Scientist: The site on this tetratricopeptide repeat protein from Actinomycetes is a mostly nonpolar stretch of helix and loop, with charged side chains alongside. How does a 63-residue minibinder cover the greasy part while satisfying the polar groups?

The target sequence is MIQGQDCSFDSSGNDPGRPHGDVYDWFQRGSRLLKEGSPAAAAALLERAAEAEPESRSIREALARAQFNSRQYARAVDSFRLIVAANPTEDYAYFGLGLSLWRTGDMEAAQEPLAIAVAMRPDQRHYVSALNSVRATLRARRAS

The binder starts as MSNGSPEETLEQYRAALRNLEIQRRLVFAKARGAPESSLADLDEVFASHHERIVRRYVYGEPD

The two are predicted to dock like this:
Amino acid sequence: MIQGQDCSFDSSGNDPGRPHGDVYDWFQRGSRLLKEGSPAAAAALLERAAEAEPESRSIREALARAQFNSRQYARAVDSFRLIVAANPTEDYAYFGLGLSLWRTGDMEAAQEPLAIAVAMRPDQRHYVSALNSVRATLRARRAS
Amino acid sequence: MSNGSPEETLEQYRAALRNLEIQRRLVFAKARGAPESSLADLDEVFASHHERIVRRYVYGEPD
């Protein structure tokens, strides 16, 4: 070992992945926290990453999931709206938007993204179930 | 956007309609082969969105 140094600088200096440095670290750590069941902590890191790279699809997707899983439903609505606006064919993002709107209590608004998700992937049983549940609840409110 | 000049508001309205049409085409292409009831749902979704754009930009209503 060269004076106690092996190319350790090279490991750090050989990380060519991120021009901003901290953004990639925040994304990786946030994604790990989300996978490990710490969604509130994940959302905090992923929010910083999204502010630094607001057009990153992968960061926005991870942030939206972290916000939903940490019960930040109004913020998850905003994040999923950005995803579907930039990526109009992402069925999971319409589903996430619909669930988030449902959790904020806006069931009327939840129907539209859920209907889109179902039309794109009618094979996804949980999409169909969510749409049916929202519609059944709205129908029950009219009958009561 | 609601604070813009009349010319800016008209451009925002046209852009909103253009973006809606782009979204509609992509969504229907992705939903090709969906059941007729699902396709009818999509028609209603995009008709409702169009109406909200008109209310927002033509009549100045909040969304």
């Amino acid at each position: 070992m060269i004076q106690g140094q092996d190319c350790s600088f090279d490991s750090s200096g050989n990380d060519p992945g991120r021009p901003h440095g901290d953004v990639y670290d925040w994304f990786q750590r946030g994604s790990r926290l989300l996978k490990e069941g710490s969604p509130a902590a994940a959302a905090a890191l992923l929010e910083r990453a999204a502010e630094a790279e607001p057009e990153s699809r992968s960061i926005r997707e991870a942030l939206a999931r972290a916000q939903f899983n940490s019960r930040q439903y109004a913020r998850a609505v905003d994040s999923f709206r950005l995803i579907v606006a930039a990526n109009p064919t992402e069925d999971y993002a319409y589903f996430g938007l619909g669930l988030s709107l449902w959790r904020t209590g806006d069931m009327e608004a939840a129907q539209e993204p859920l209907a889109i998700a179902v039309a794109m992937r009618p094979d996804q049983r949980h999409y169909v179930s969510a749409l049916n549940s929202v519609r059944a609840t709205l129908r029950a409110r009219r009958a009561s | 956007m609601s604070n813009g000049s009349p010319e800016e508001t008209l451009e925002q309205y046209r852009a909103a309609l253009r973006n809606l049409e782009i979204q509609r085409r992509l969504v229907f292409a992705k939903a090709r082969g969906a059941p007729e009831s699902s396709l009818a749902d999509l028609d209603e979704v995009f008709a409702s969105h169009h109406e909200r754009i008109v209310r927002r930009y033509v009549y100045g209503e909040p969304d």

Colleague: That depends on each side chain's shape and chemistry. Every structure and binding effect here is computed, not measured.

Scientist: In the binder's first helix, K30 lies against target T89 and M120 and hydrogen-bonds to the T89 backbone. S48, in the second helix, grazes target E112. Before I order K30A with S48L, does it hurt binding?

Colleague: Yes, predicted binding suffers badly, and no reliable pose emerges. Alanine lacks lysine's reach and amine, though S48L could share the blame.

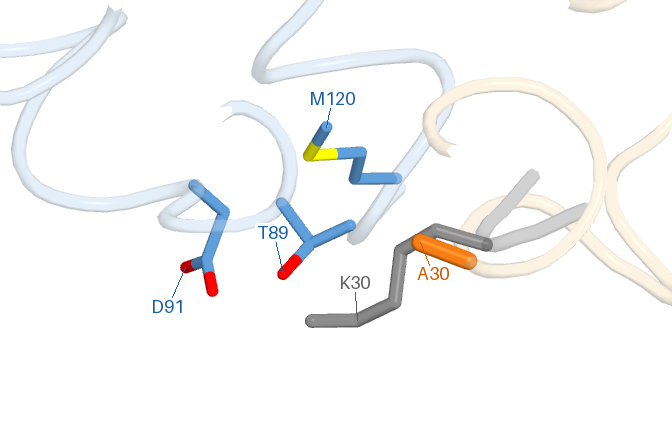
K30A near target T89, D91 and M120, with the old side chain gray, the new one orange and target residues blue. The close-ups each come from a single predicted structure, whose polar contacts are dashed; the discussion ignores those that don't recur across predictions.

Scientist: Is K30N alone, at that same T89 and M120 contact, going to bind worse?

Colleague: Yes, far worse in the prediction, with no dependable pose. Asparagine can donate hydrogen bonds but is probably too short to replace lysine.

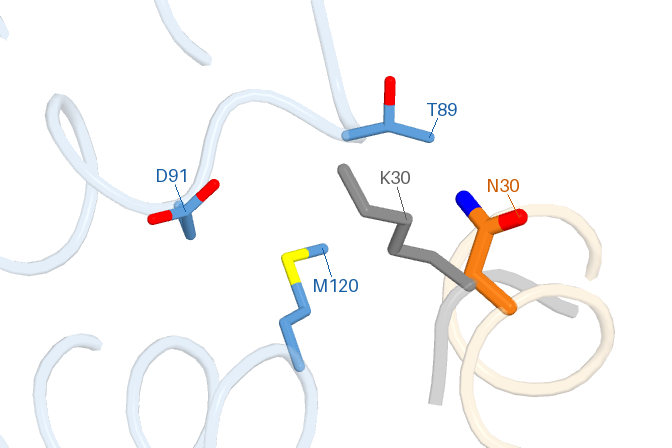
K30N laid onto the earlier pose, near target T89, D91 and M120.

Scientist: Might K30R with R52I be expected to bind more poorly? R52, on the binder's second helix, forms a salt bridge with target E112.

Colleague: Yes, much poorer binding is expected, and the placement is uncertain. Arginine keeps the charge at 30 but changes the shape, while isoleucine cannot form the salt bridge. Either could matter.

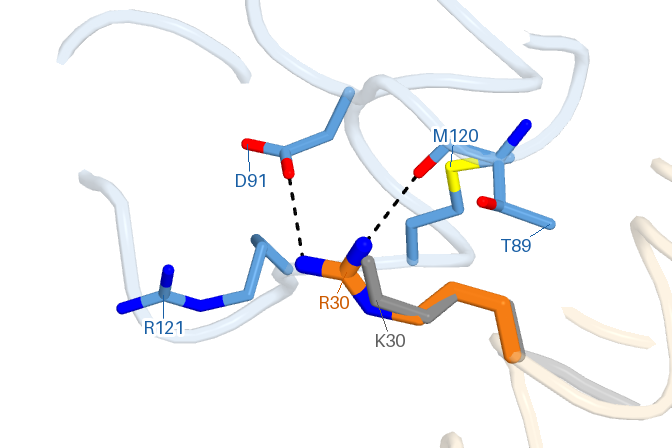
K30R near target T89, D91, M120 and R121.

Scientist: Does L10E with S38Q improve binding? In the binder, first-helix L10 has no lasting target contact, and second-helix S38 rests on target A119.

Colleague: No, it is predicted to bind far worse, without a settled pose. Glutamine may crowd A119, but its effect can't be separated from that of L10E.

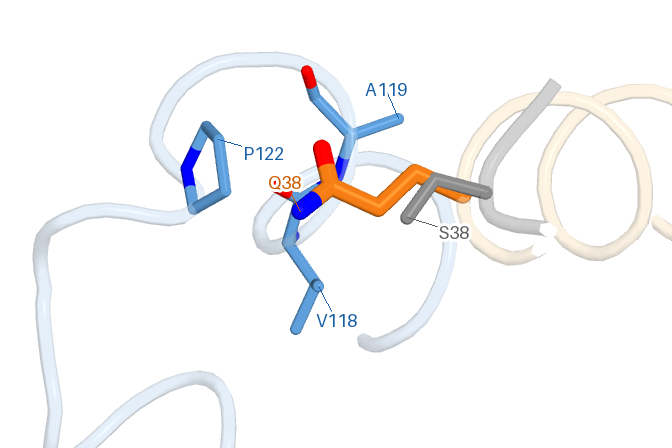
S38Q laid onto the earlier pose, near target V118, A119 and P122.

Scientist: I'm thinking about V27I with D41E. The binder's first-helix V27 touches target I116 and M120, and second-helix D41 pairs with target R135. Worth it?

Colleague: Probably not; binding is predicted to fall steeply. Yet I27 touches the same residues and E41 keeps the salt bridge, so the contacts don't explain it.

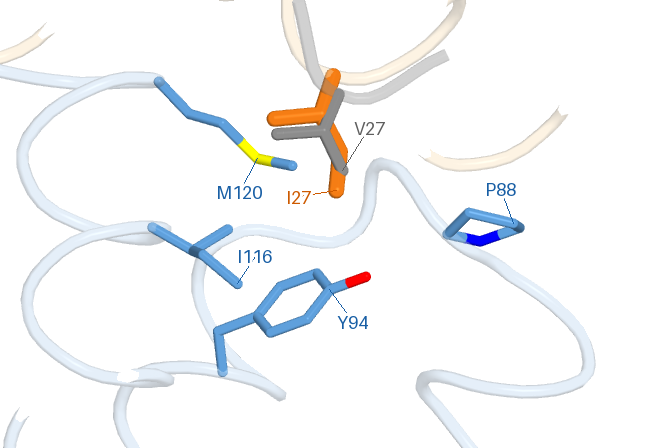
V27I near target P88, Y94, I116 and M120.

Scientist: Binder Q23, in the first helix, hydrogen-bonds to target Y94, and A34, in the loop, touches target A119. Would Q23L with A34R hurt?

Colleague: Yes, predicted binding suffers greatly, and no credible pose remains. Leucine cannot make that hydrogen bond, and arginine may be too large for the loop position.

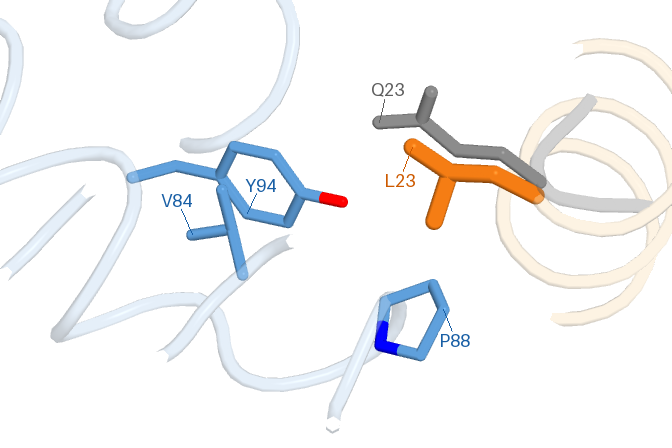
Q23L laid onto the earlier pose, near target V84, P88 and Y94.

Scientist: Is K30Y with A31V going to bind worse? Binder A31 sits on target A119, next to the lysine's contact with T89 and M120.

Colleague: Yes, the model has it far worse, with no trustworthy placement. A rigid ring may substitute poorly for flexible lysine, or valine may crowd A119.

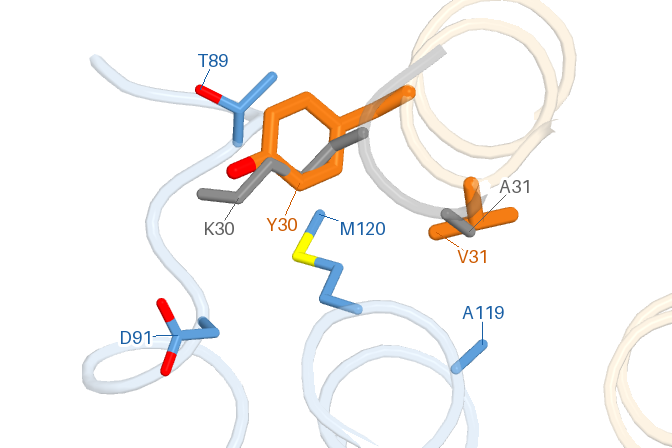
K30Y and A31V near target T89, D91, A119 and M120.

Scientist: Might V27Q with L42I bind more poorly? Binder V27 covers target I116 and M120, while L42, on the second helix, covers I116 and A119.

Colleague: Yes, much weaker binding is expected, and the pose is unresolved. Putting an amide on a greasy patch is plausibly costly, and isoleucine's different branching could also disturb the fit.

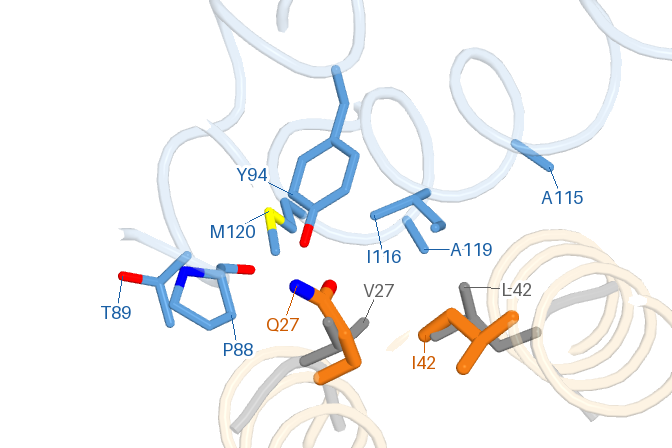
V27Q and L42I laid onto the earlier pose, near target P88, T89, Y94, I116, A119 and M120.

Scientist: Does Q23E with A34S bind better? Again, those binder positions meet target Y94 and A119.

Colleague: No, far worse by prediction, with no firm pose. Glutamate adds a charge and loses the amide's hydrogen-bond donor, while serine brings a hydroxyl to a nonpolar contact. Neither is isolated.

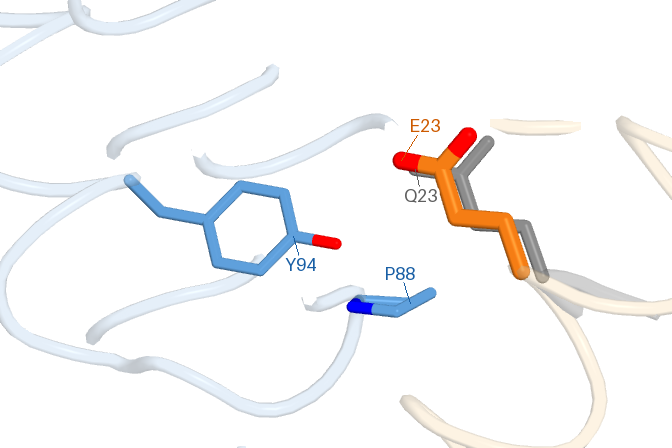
Q23E laid onto the earlier pose, near target P88 and Y94.

Scientist: What about K30S alone, where the lysine meets target T89 and M120? Worth it?

Colleague: Probably not; a large drop in binding is predicted, and the binder has no clear placement. Like asparagine, serine probably cannot span that distance.

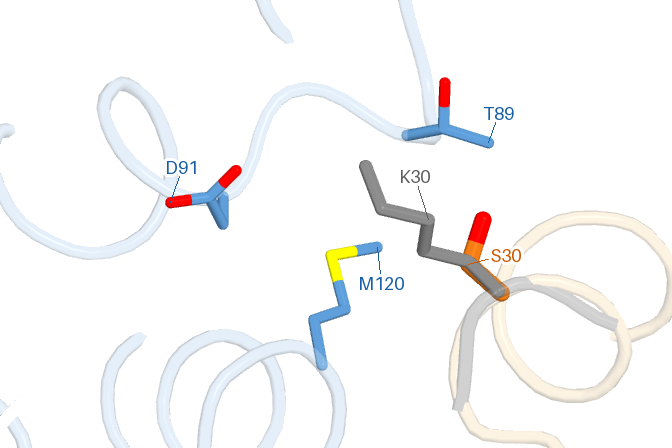
K30S near target T89, D91 and M120.

Scientist: Before L10A goes on the order sheet, does it hurt? That binder leucine makes no persistent target contact.

Colleague: No, it is predicted to help, and this mutant replaces the starting design as the incumbent. A10 stays clear of the target too, so contacts offer no explanation. The effect may lie within the binder's own fold.

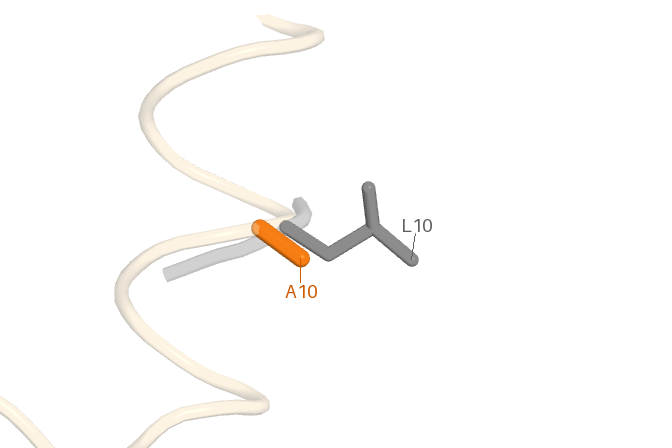
L10A, with no target residue close enough to draw.

Scientist: On that background, is A34L going to bind worse? The loop alanine touches target A119.

Colleague: Yes, far worse as modelled, with no convincing pose. This single substitution suggests that the loop has little room for bulk against the target.

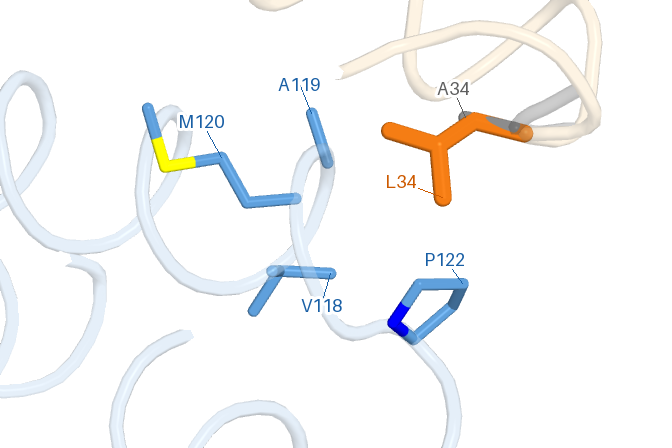
A34L laid onto the earlier pose, near target V118, A119, M120 and P122.

Scientist: Might E11R with S38L bind more poorly? The binder's first-helix E11 makes no regular target contact, and S38 lies against target A119.

Colleague: Yes, a large loss is expected, and the pose is in doubt. Both larger residues at 38 accompany losses, which suggests crowding, but each comes with a second substitution.

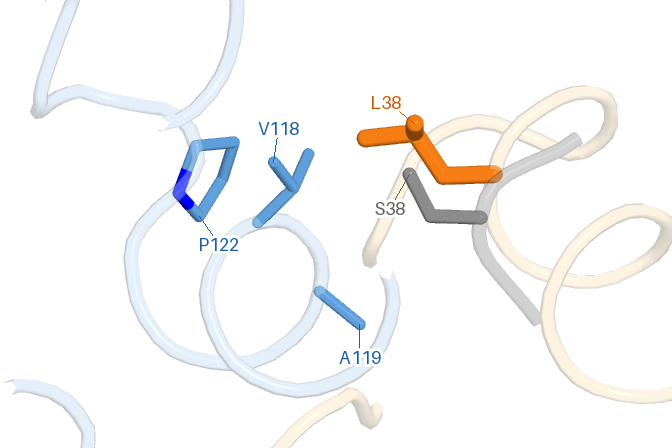
S38L near target V118, A119 and P122.

Scientist: Quick question: does Y59D improve binding? That tyrosine, late in the binder's second helix, has no sustained target contact.

Colleague: No, predicted binding stays about the same, so the incumbent stands. Aspartate doesn't engage the target either, which may be why the swap matters little.

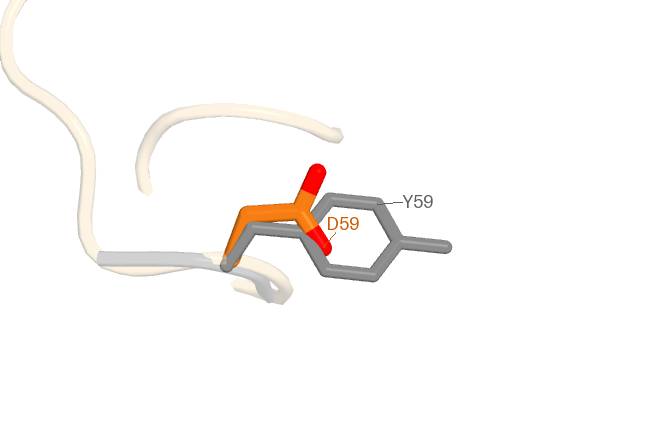
Y59D, with no target residue near enough to show.

Scientist: Is V27I with V45I worth it? Binder V27 contacts target I116 and M120, and second-helix V45 contacts E112 and I116.

Colleague: Probably, yes. A gain in binding is predicted, and both join L10A in the incumbent. I27 keeps its partners, while I45 touches only E112. Binder H49 now rests against and hydrogen-bonds to E112, and D41 reaches target A115, but the Q23 hydrogen bond and R52 salt bridge disappear. Slightly larger nonpolar side chains may fill the interface better, though neither earns separate credit. V27I is tolerated here, so the earlier loss may reflect D41E or that combination.

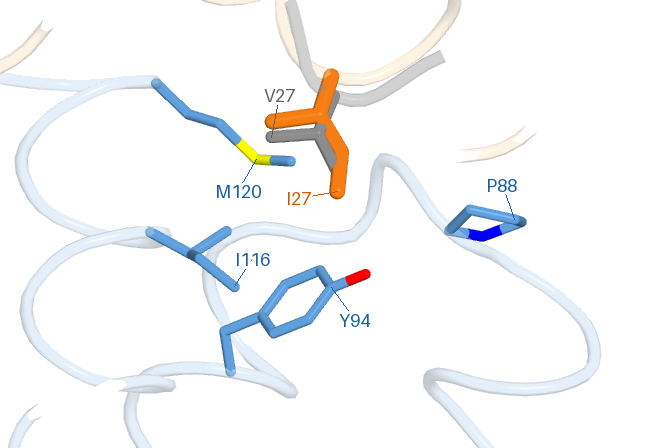
V27I, here accompanying V45I, near target P88, Y94, I116 and M120.

Scientist: In this incumbent, Q23 has no stable target contact, and second-helix H49 touches and hydrogen-bonds to target E112. Does Q23R with H49M hurt?

Colleague: No, the prediction is that it helps, and both carry forward. R23 hydrogen-bonds to target Y94 and the V84 backbone and lies against P88. M49 keeps contact with E112 without the hydrogen bond, R52 regains its salt bridge, and D41 leaves A115. Arginine's length and multiple donors plausibly suit this polar edge, but H49M may contribute too.

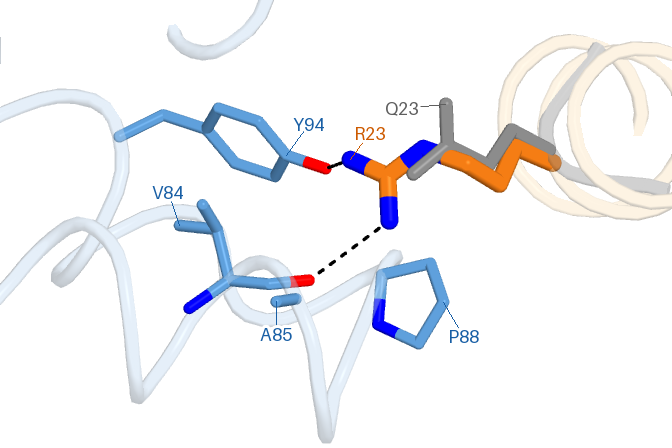
Q23R near target V84, A85, P88 and Y94.

Scientist: Is D41F going to bind worse? That binder aspartate still forms the salt bridge with target R135.

Colleague: Yes, it is computed to be far worse. F41 lies against target A115 and R135, but the charge pair is gone and R23 loses touch with P88. The added packing apparently can't repay those losses.

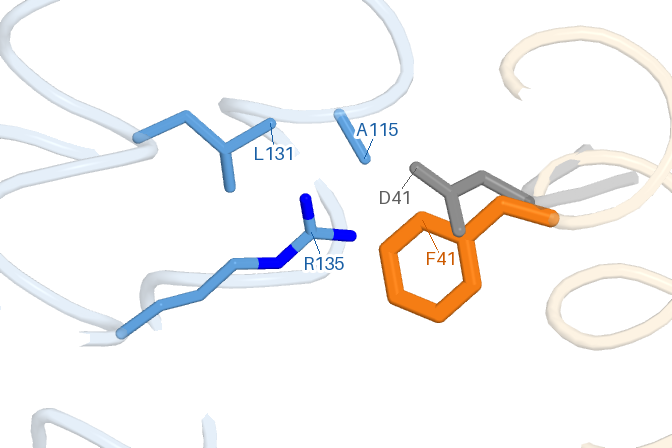
D41F near target A115, L131 and R135.

Scientist: Which design comes out best overall?

Colleague: The one carrying L10A, Q23R, V27I, V45I and H49M. It is predicted to bind far better than the start, with a confidently modelled interface.

Its sequence is MSNGSPEETAEQYRAALRNLEIRRRLIFAKARGAPESSLADLDEIFASMHERIVRRYVYGEPD

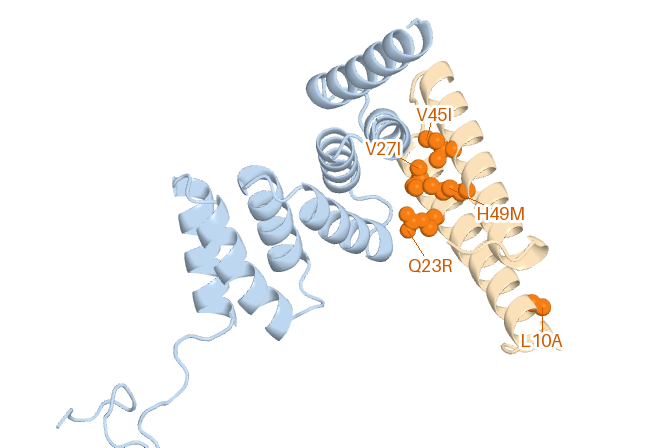
The final complex, with the target pale blue, the binder pale orange and side chains that differ from the start as orange spheres.

Scientist: So what does this target want from a binder?

Colleague: The predictions favor a nonpolar center, with binder I27, L42 and I45 around target I116, and L26 and P35 on target P88 and P122. They favor keeping binder A31, A34 and S38 small around target A119, with the clearest evidence at 34. Position 30 seems to need lysine, which in the final model rests on T89 and M120 without its original hydrogen bond.

At the edges, they favor binder R23 reaching Y94 and the V84 backbone, D41 paired with R135, and R52 paired with E112, with M49 alongside. Away from the interface, alanine is preferred to leucine at 10. The changes to avoid are shortening K30, adding bulk near A119, trading the D41 salt bridge for an aromatic ring and, less certainly, making position 27 polar.